User: The target is hydrogenase 3 maturation protease from Methanobrevibacter.

Target sequence: MSLESQLGDFLYSYEKLIVLGVGNVLKCDDGVGPFIIKKLKDEGIETKKIMFIDAETVPENFTGKIKKEKPSHLIIVDACLMDRQPGEIKIVNKHDFANIGISTHSMSLSFFVRYLEKDGDYRIIFVGIEPESMDYADKPTCVVENAAYEFIDTLKGIL

Starting minibinder: LRGLSKEQLRRFLAIDAQFDALLEIIQQKQRSPDASEEERKRYDELFVEVYEAKIRFNRAARRLAKRQERARQ

Computed backbone of the complex, before any changes:
Amino acid sequence: MSLESQLGDFLYSYEKLIVLGVGNVLKCDDGVGPFIIKKLKDEGIETKKIMFIDAETVPENFTGKIKKEKPSHLIIVDACLMDRQPGEIKIVNKHDFANIGISTHSMSLSFFVRYLEKDGDYRIIFVGIEPESMDYADKPTCVVENAAYEFIDTLKGIL
Amino acid sequence: LRGLSKEQLRRFLAIDAQFDALLEIIQQKQRSPDASEEERKRYDELFVEVYEAKIRFNRAARRLAKRQERARQ
């Protein structure tokens, strides 16, 4: 299924969406989550039903905010080593987080999701983007930046 | 966390990883086939307590980072 089809199916009839960008902006493509959030915020499309959160490396600091907002849907965007081509985007349902393979954040994100679900019933997906480089750099590589814009454009077309 | 020095960031990440290691141990014990329902409930409560401690630690680091960032401006 295409990215557009999968996101469209996930977001069908959403009541409130939070998109959470996770990653380290100092580690090149590991900063793709925060990069996406910055660009989405620059688009000026946040509403009462659409919120974008830049969590950097500390998504746990936002559990209170998320619980207060009571979203129906949560998208978590992060770089993920999935043994795919750089810039490849893969969507994973929350029940399959353990099957994402090697991710620098997957274990921490599974704890985060478990904690949130103690007090709420959220539809949650993980959007993983395969990195090209995670060396020290303050912006993503070109291939991952292009993937970020593919995700952004697709999401905007659905919202 | 932009306001942290490189050494402070390394220390933060190391401690944060220790919280995750503890949370993993709690989950492994909870999922043991030998765990009773009472033990599973206790491990669930412990998970929440440890996760909330992680939250408090991360908030303290964020406050420090913001103070140092403001001092540089």
């Amino acid at each position: 299924m295409s990215l557009e089809s999968q996101l469209g199916d996930f977001l069908y009839s959403y009541e409130k969406l939070i998109v959470l960008g996770v990653g380290n902006v100092l580690k090149c493509d590991d900063g793709v989550g925060p990069f996406i959030i910055k660009k989405l915020k620059d688009e000026g499309i946040e509403t009462k039903k659409i919120m974008f959160i830049d969590a950097e490396t500390v998504p746990e600091n936002f559990t209170g905010k998320i619980k207060k907002e009571k979203p129906s849907h949560l998208i978590i965007v992060d770089a993920c080593l999935m043994d795919r081509q750089p810039g490849e985007i893969k969507i994973v349902n929350k029940h399959d987080f353990a099957n994402i393979g090697i991710s620098t954040h997957s274990m921490s994100l599974s704890f985060f999701v478990r904690y949130l679900e103690k007090d709420g019933d959220y539809r949650i997906i993980f959007v993983g983007i395969e990195p090209e480089s995670m060396d020290y750099a303050d912006k993503p590589t070109c291939v991952v930046e292009n993937a970020a814009y593919e995700f952004i454009d697709t999401l905007k077309g659905i919202l | 966390l932009r306001g942290l020095s490189k050494e402070q960031l390394r220390r933060f990440l190391a401690i944060d990883a220790q919280f995750d290691a503890l949370l993993e141990i709690i989950q492994q014990k909870q999922r043991s086939p030998d765990a009773s329902e009472e033990e599973r409930k206790r491990y669930d409560e412990l998970f929440v307590e440890v996760y909330e401690a992680k939250i408090r630690f991360n908030r303290a680091a964020r406050r420090l980072a913001k103070r140092q960032e403001r001092a540089r401006q």

Expert: All structures and outcomes here are computed predictions about the binding interface, not measurements.

User: In the first trial, binder Asp44 starts with salt bridges to target Arg114 and Lys118, and binder Lys54 with one to target Glu60. Can I order D44Y/K54Y without worrying about losing binding?

Expert: No, predicted binding drops sharply, and the variant has no reliable placement. Losing the charge pairs probably hurts, though neither substitution is tested alone. The starting design remains the parent sequence, the best so far and the basis for comparison.

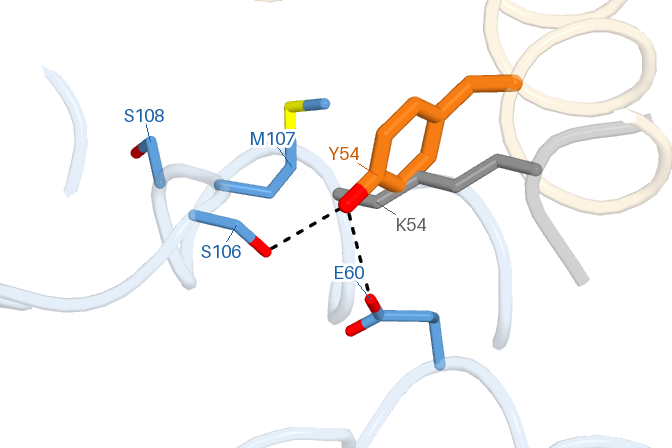
K54Y near target Glu60, Ser106, Met107 and Ser108, with the old side chain gray, the new one orange and target residues blue. Each close-up shows one of several predicted models, with close polar atoms joined by dashes; the text goes by what most predictions agree on, which may be fewer bonds.

User: Binder Phe47 rests against target Phe111 and Arg114. Describe the binding consequence of F47W.

Expert: Improvement, as predicted. Tryptophan keeps both contacts and reaches target Tyr115, so its larger ring probably covers this aromatic patch more fully. F47W joins the parent sequence.

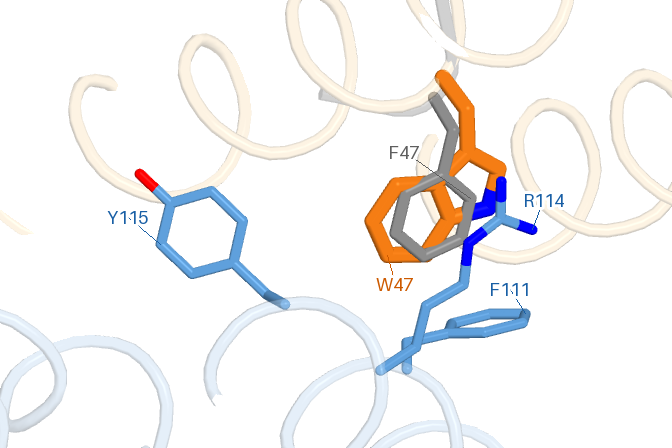
F47W beside target Phe111, Arg114 and Tyr115.

User: Binder Trp47 now touches those three residues. Would the W47L variant lose grip on the target?

Expert: Yes, its modelled grip loosens greatly. No dependable bound arrangement emerges, perhaps because leucine lacks a broad, flat ring.

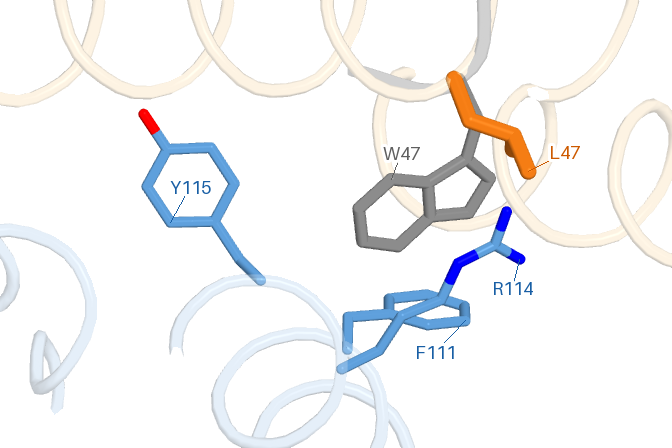
W47L overlaid on the parent's pose, with target Phe111, Arg114 and Tyr115.

User: Binder Ile55, on the second helix, lies against target Glu60 and Tyr115. Is the binder improved by I55N?

Expert: It appears not; predicted binding worsens greatly. Asparagine still touches Glu60 and hydrogen-bonds to its backbone, but leaves Tyr115. The new bond seemingly cannot replace that nonpolar packing.

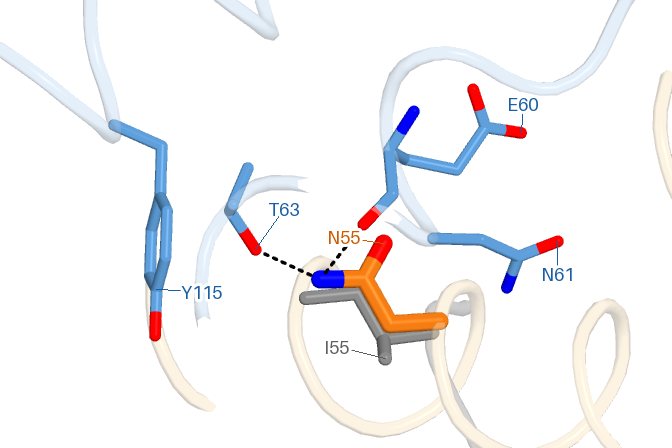
I55N among target Glu60, Asn61, Thr63 and Tyr115.

User: Weaker or stronger: the binder with I55H, replacing that same isoleucine?

Expert: Much weaker in the prediction, with no trustworthy placement. Both polar replacements fare badly, suggesting that this spot prefers an aliphatic side chain.

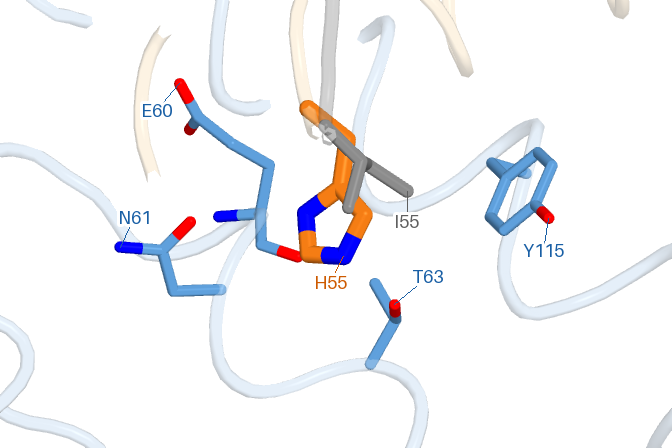
I55H among target Glu60, Asn61, Thr63 and Tyr115.

User: Binder Leu23, on the first helix, contacts target Phe111. Can I order L23M without risking binding?

Expert: No, binding is expected to drop. Methionine also touches Phe111, so the contacts do not explain the loss.

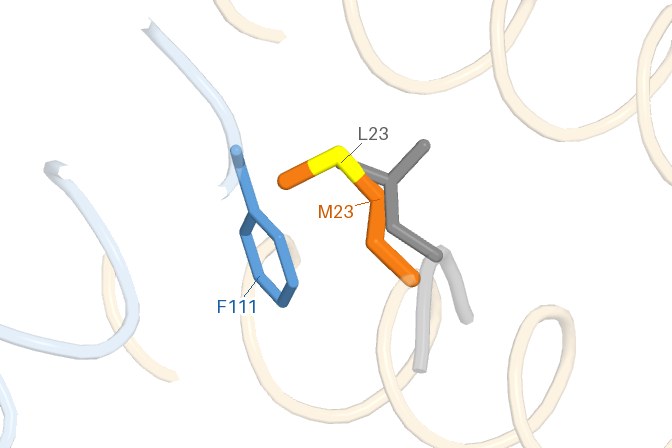
L23M beside target Phe111.

User: Binder Glu24 grazes target Phe111, while binder Tyr51 nestles among target Glu60, Phe111, Phe112 and Tyr115. What does E24W/Y51N do to binding?

Expert: Decline, and a large predicted one. The binder cannot be placed with confidence. Removing the well-surrounded tyrosine ring is a plausible cause, but this trial cannot separate the substitutions.

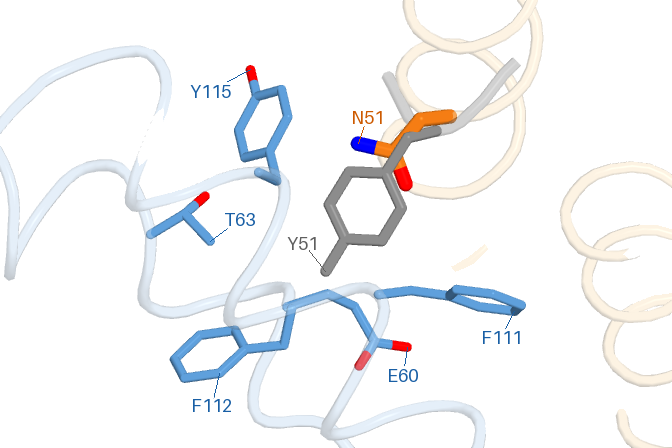
Y51N overlaid on the parent's pose, with target Glu60, Thr63, Phe111, Phe112 and Tyr115.

User: Binder Trp47 spans target Phe111, Arg114 and Tyr115. If W47A were made, would it lose grip?

Expert: Yes, its predicted grip loosens severely, leaving its position uncertain. As with leucine, the likely problem is too little surface to cover the patch.

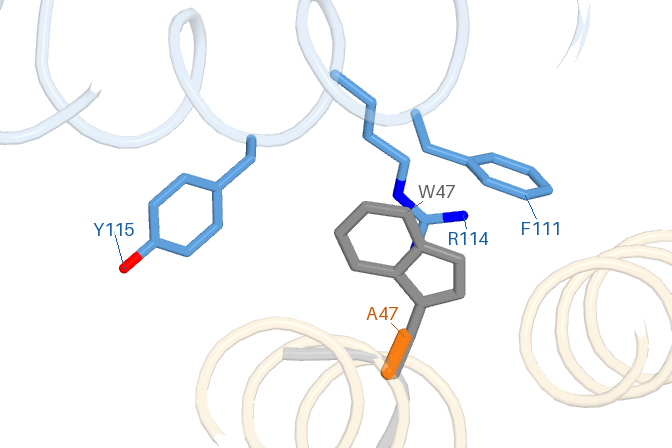
W47A overlaid on the parent's pose, with target Phe111, Arg114 and Tyr115.

User: Binder Glu24 only brushes target Phe111, and binder Arg62 has no consistent target partner. Is the binder improved by E24F/R62T?

Expert: It appears so, from the predictions. Phe24 settles against target Met107, and Thr62 hydrogen-bonds to target Asn61, although binder Asn58 stops packing against target Glu60. The nonpolar contact, the hydrogen bond or both could be responsible. Both substitutions enter the parent sequence.

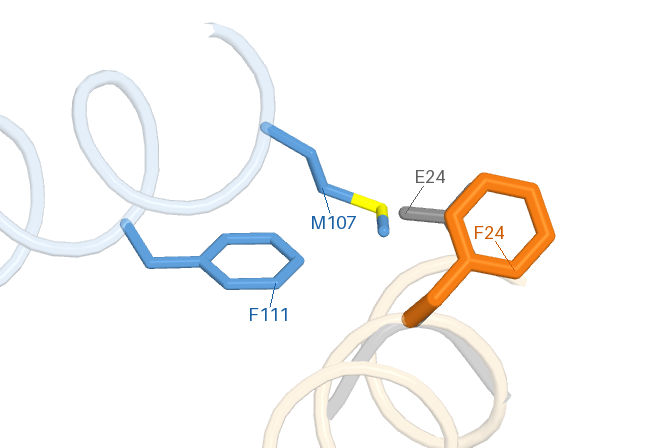
E24F near target Met107 and Phe111.

User: Binder Leu23 touches target Phe111, and binder Gln30 hydrogen-bonds to target Arg114. Weaker or stronger with L23Y/Q30W?

Expert: Far weaker, as modelled, and without a reliable bound structure. The bulky rings may crowd the interface, though their individual effects are unknown.

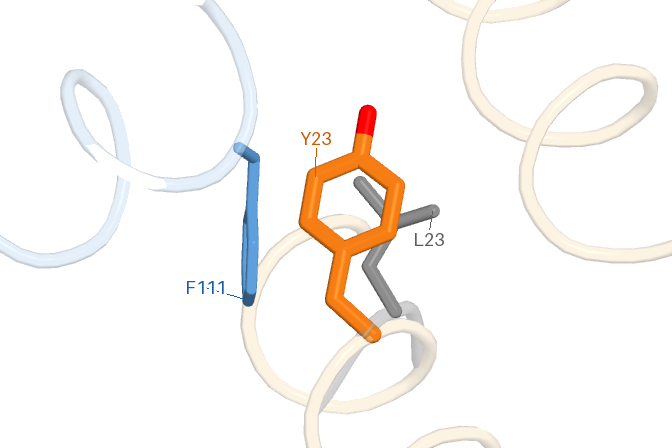
L23Y overlaid on the parent's pose, with target Phe111.

User: Binder Asn58 currently leans on target Val58. Can I order N58S without worrying about binding?

Expert: Yes, binding is predicted to improve. Serine keeps that contact and both touches and hydrogen-bonds to target Glu60, while binder Lys54 loses its salt bridge there. A short hydroxyl side chain may fit better beside the carboxylate. N58S is carried forward.

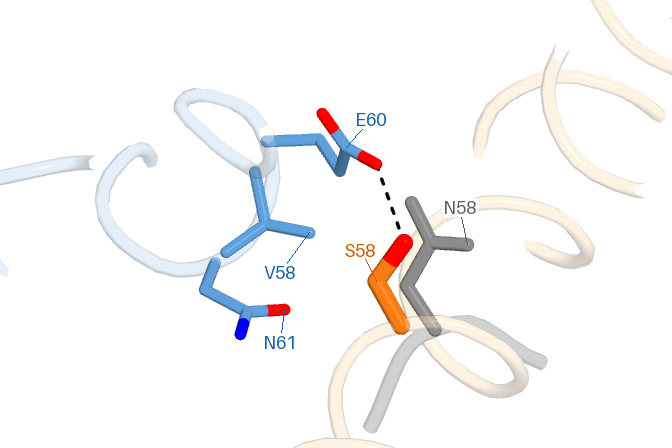
N58S beside target Val58, Glu60 and Asn61.

User: Binder Arg10 makes no lasting target contact, and binder Leu23 meets target Phe111. What is the verdict on R10L/L23V?

Expert: Decline, by prediction. Leu10 also lacks a steady partner and Val23 still meets Phe111, but binder Tyr51 loses target Phe112. The shorter valine might disturb nearby packing, though R10L could contribute.

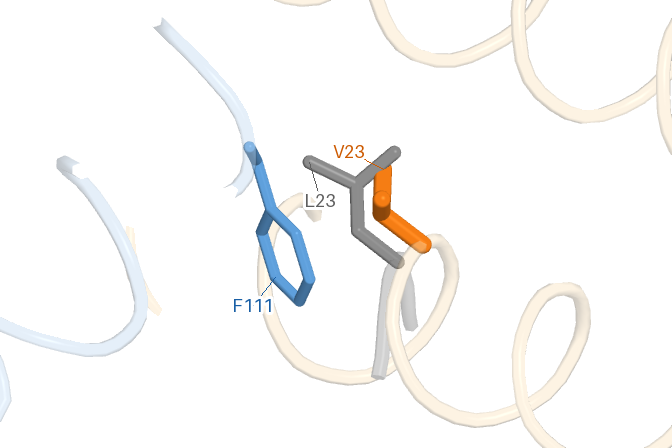
L23V beside target Phe111.

User: Binder Gln30 hydrogen-bonds to target Arg114, and binder Ser58 touches target Val58 and hydrogen-bonds to target Glu60. Would Q30E/S58T lose grip?

Expert: No, its computed grip stays about the same. Glu30 forms a salt bridge with Arg114, and Thr58 preserves serine's contacts, so both plausibly fill the old roles. The parent sequence is unchanged.

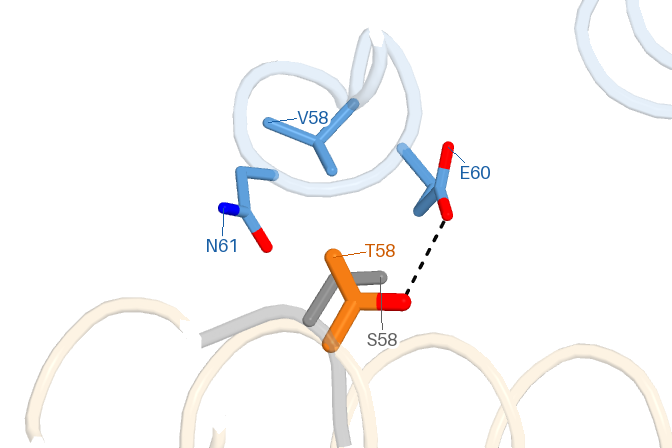
S58T beside target Val58, Glu60 and Asn61.

User: Binder Leu1, in a loop, makes a backbone hydrogen bond with target Glu56. Is the binder improved by L1I?

Expert: It appears not; predicted binding hardly changes. Isoleucine contacts target Val58 instead, perhaps an even trade. Leucine stays.

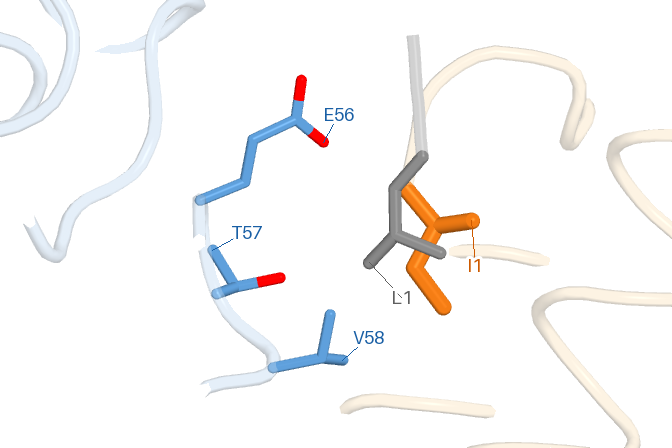
L1I near target Glu56, Thr57 and Val58.

User: Binder Arg2 skims target Val25 and Glu56. Weaker or stronger with R2K?

Expert: Neither, in the prediction. Lysine has no persistent contact, but it keeps the charge, and there was probably little to lose. Arginine stays.

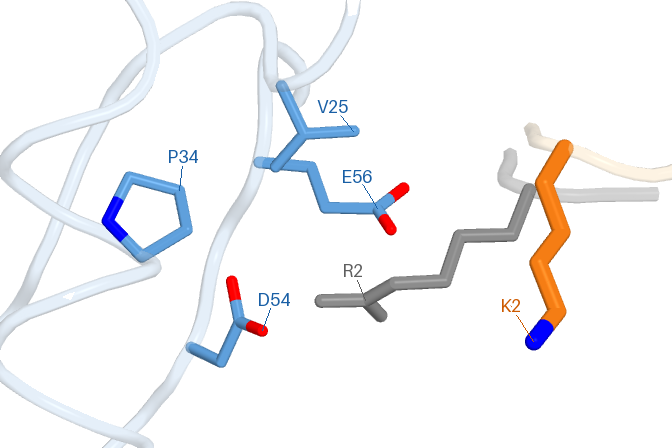
R2K with target Val25, Pro34, Asp54 and Glu56.

User: Binder Glu52 lies against target Tyr115 and hydrogen-bonds to it. Can I safely order E52M?

Expert: No, expected binding falls steeply. Methionine retains the packing but loses the hydrogen bond, which suggests that this polar link matters.

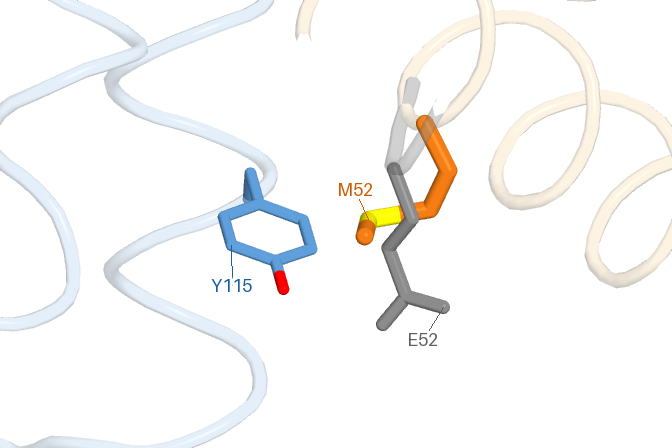
E52M beside target Tyr115.

User: Binder Tyr51 contacts target Glu60, Phe111, Phe112 and Tyr115. Sum up Y51I.

Expert: Decline, predicted to be large. Isoleucine keeps Phe111 and Tyr115 but misses Glu60 and Phe112, probably for lack of reach. A new contact between binder Trp47 and target Lys118 does not compensate.

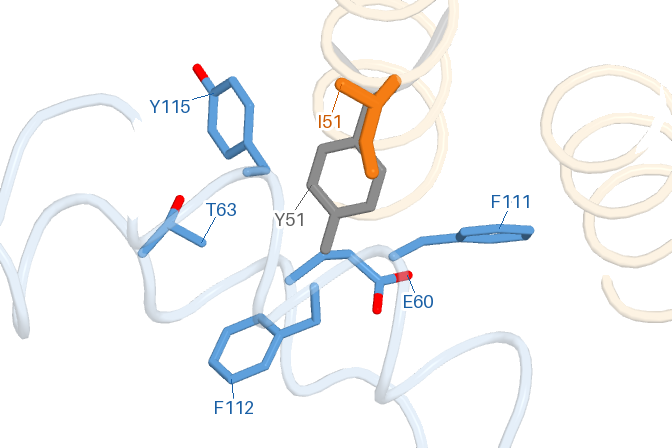
Y51I among target Glu60, Thr63, Phe111, Phe112 and Tyr115.

User: Binder Leu13 rests on target Thr57, and binder Asp16 sits near target Glu60. If L13E/D16S were made, would it lose grip?

Expert: No, its modelled grip tightens. Glu13 just grazes target Asn24, and Ser16 lightly touches Glu60. Relieving repulsion between the negatively charged Asp16 and Glu60 is a plausible reason, though neither substitution is isolated. Both are kept.

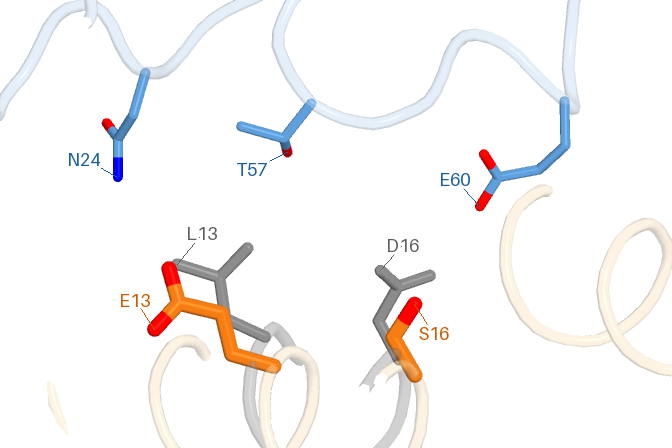
L13E/D16S near target Asn24, Thr57 and Glu60.

User: Which design ranks best overall?

Expert: The one carrying L13E/D16S/E24F/F47W/N58S/R62T, which ranks far above the start and has a confidently predicted interface.

Its sequence: LRGLSKEQLRRFEAISAQFDALLFIIQQKQRSPDASEEERKRYDELWVEVYEAKIRFSRAATRLAKRQERARQ

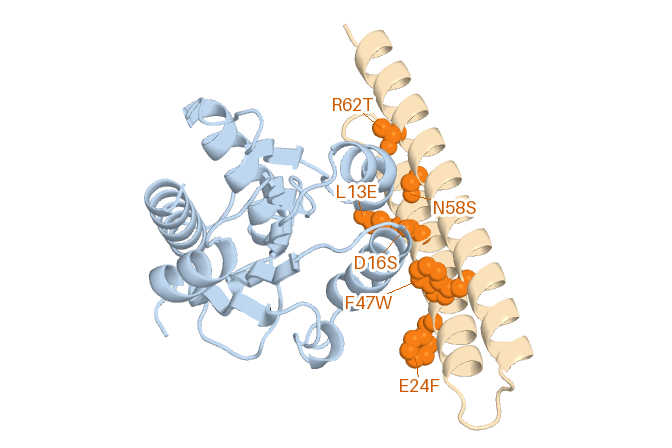
The whole final complex, with the target pale blue, the binder pale orange and side chains that differ from the start as orange spheres.

User: What does this target want from a binder?

Expert: The predictions favor broad coverage of the target helix bearing Phe111, Phe112 and Tyr115. On the binder, that means large aromatics, Trp47 and Tyr51, flanked by aliphatic Leu23 and Ile55.

Around that core, they favor matched polar partners: binder Glu52 for target Tyr115, and a small hydroxyl side chain at binder position 58 for target Glu60. Paired trials give less direct support to binder Asp44 facing target Arg114 and Lys118, a hydrogen-bond acceptor at binder position 30, binder Phe24 on target Met107, binder Thr62 by target Asn61, and a neutral residue at binder position 16.

Conservative changes at binder positions 1 and 2 make little predicted difference. The predictions argue against shrinking the rings at 47 or 51, putting polar residues at 55, replacing Leu23 or losing the hydrogen bond at 52, and more tentatively against placing negative charge beside target Glu60.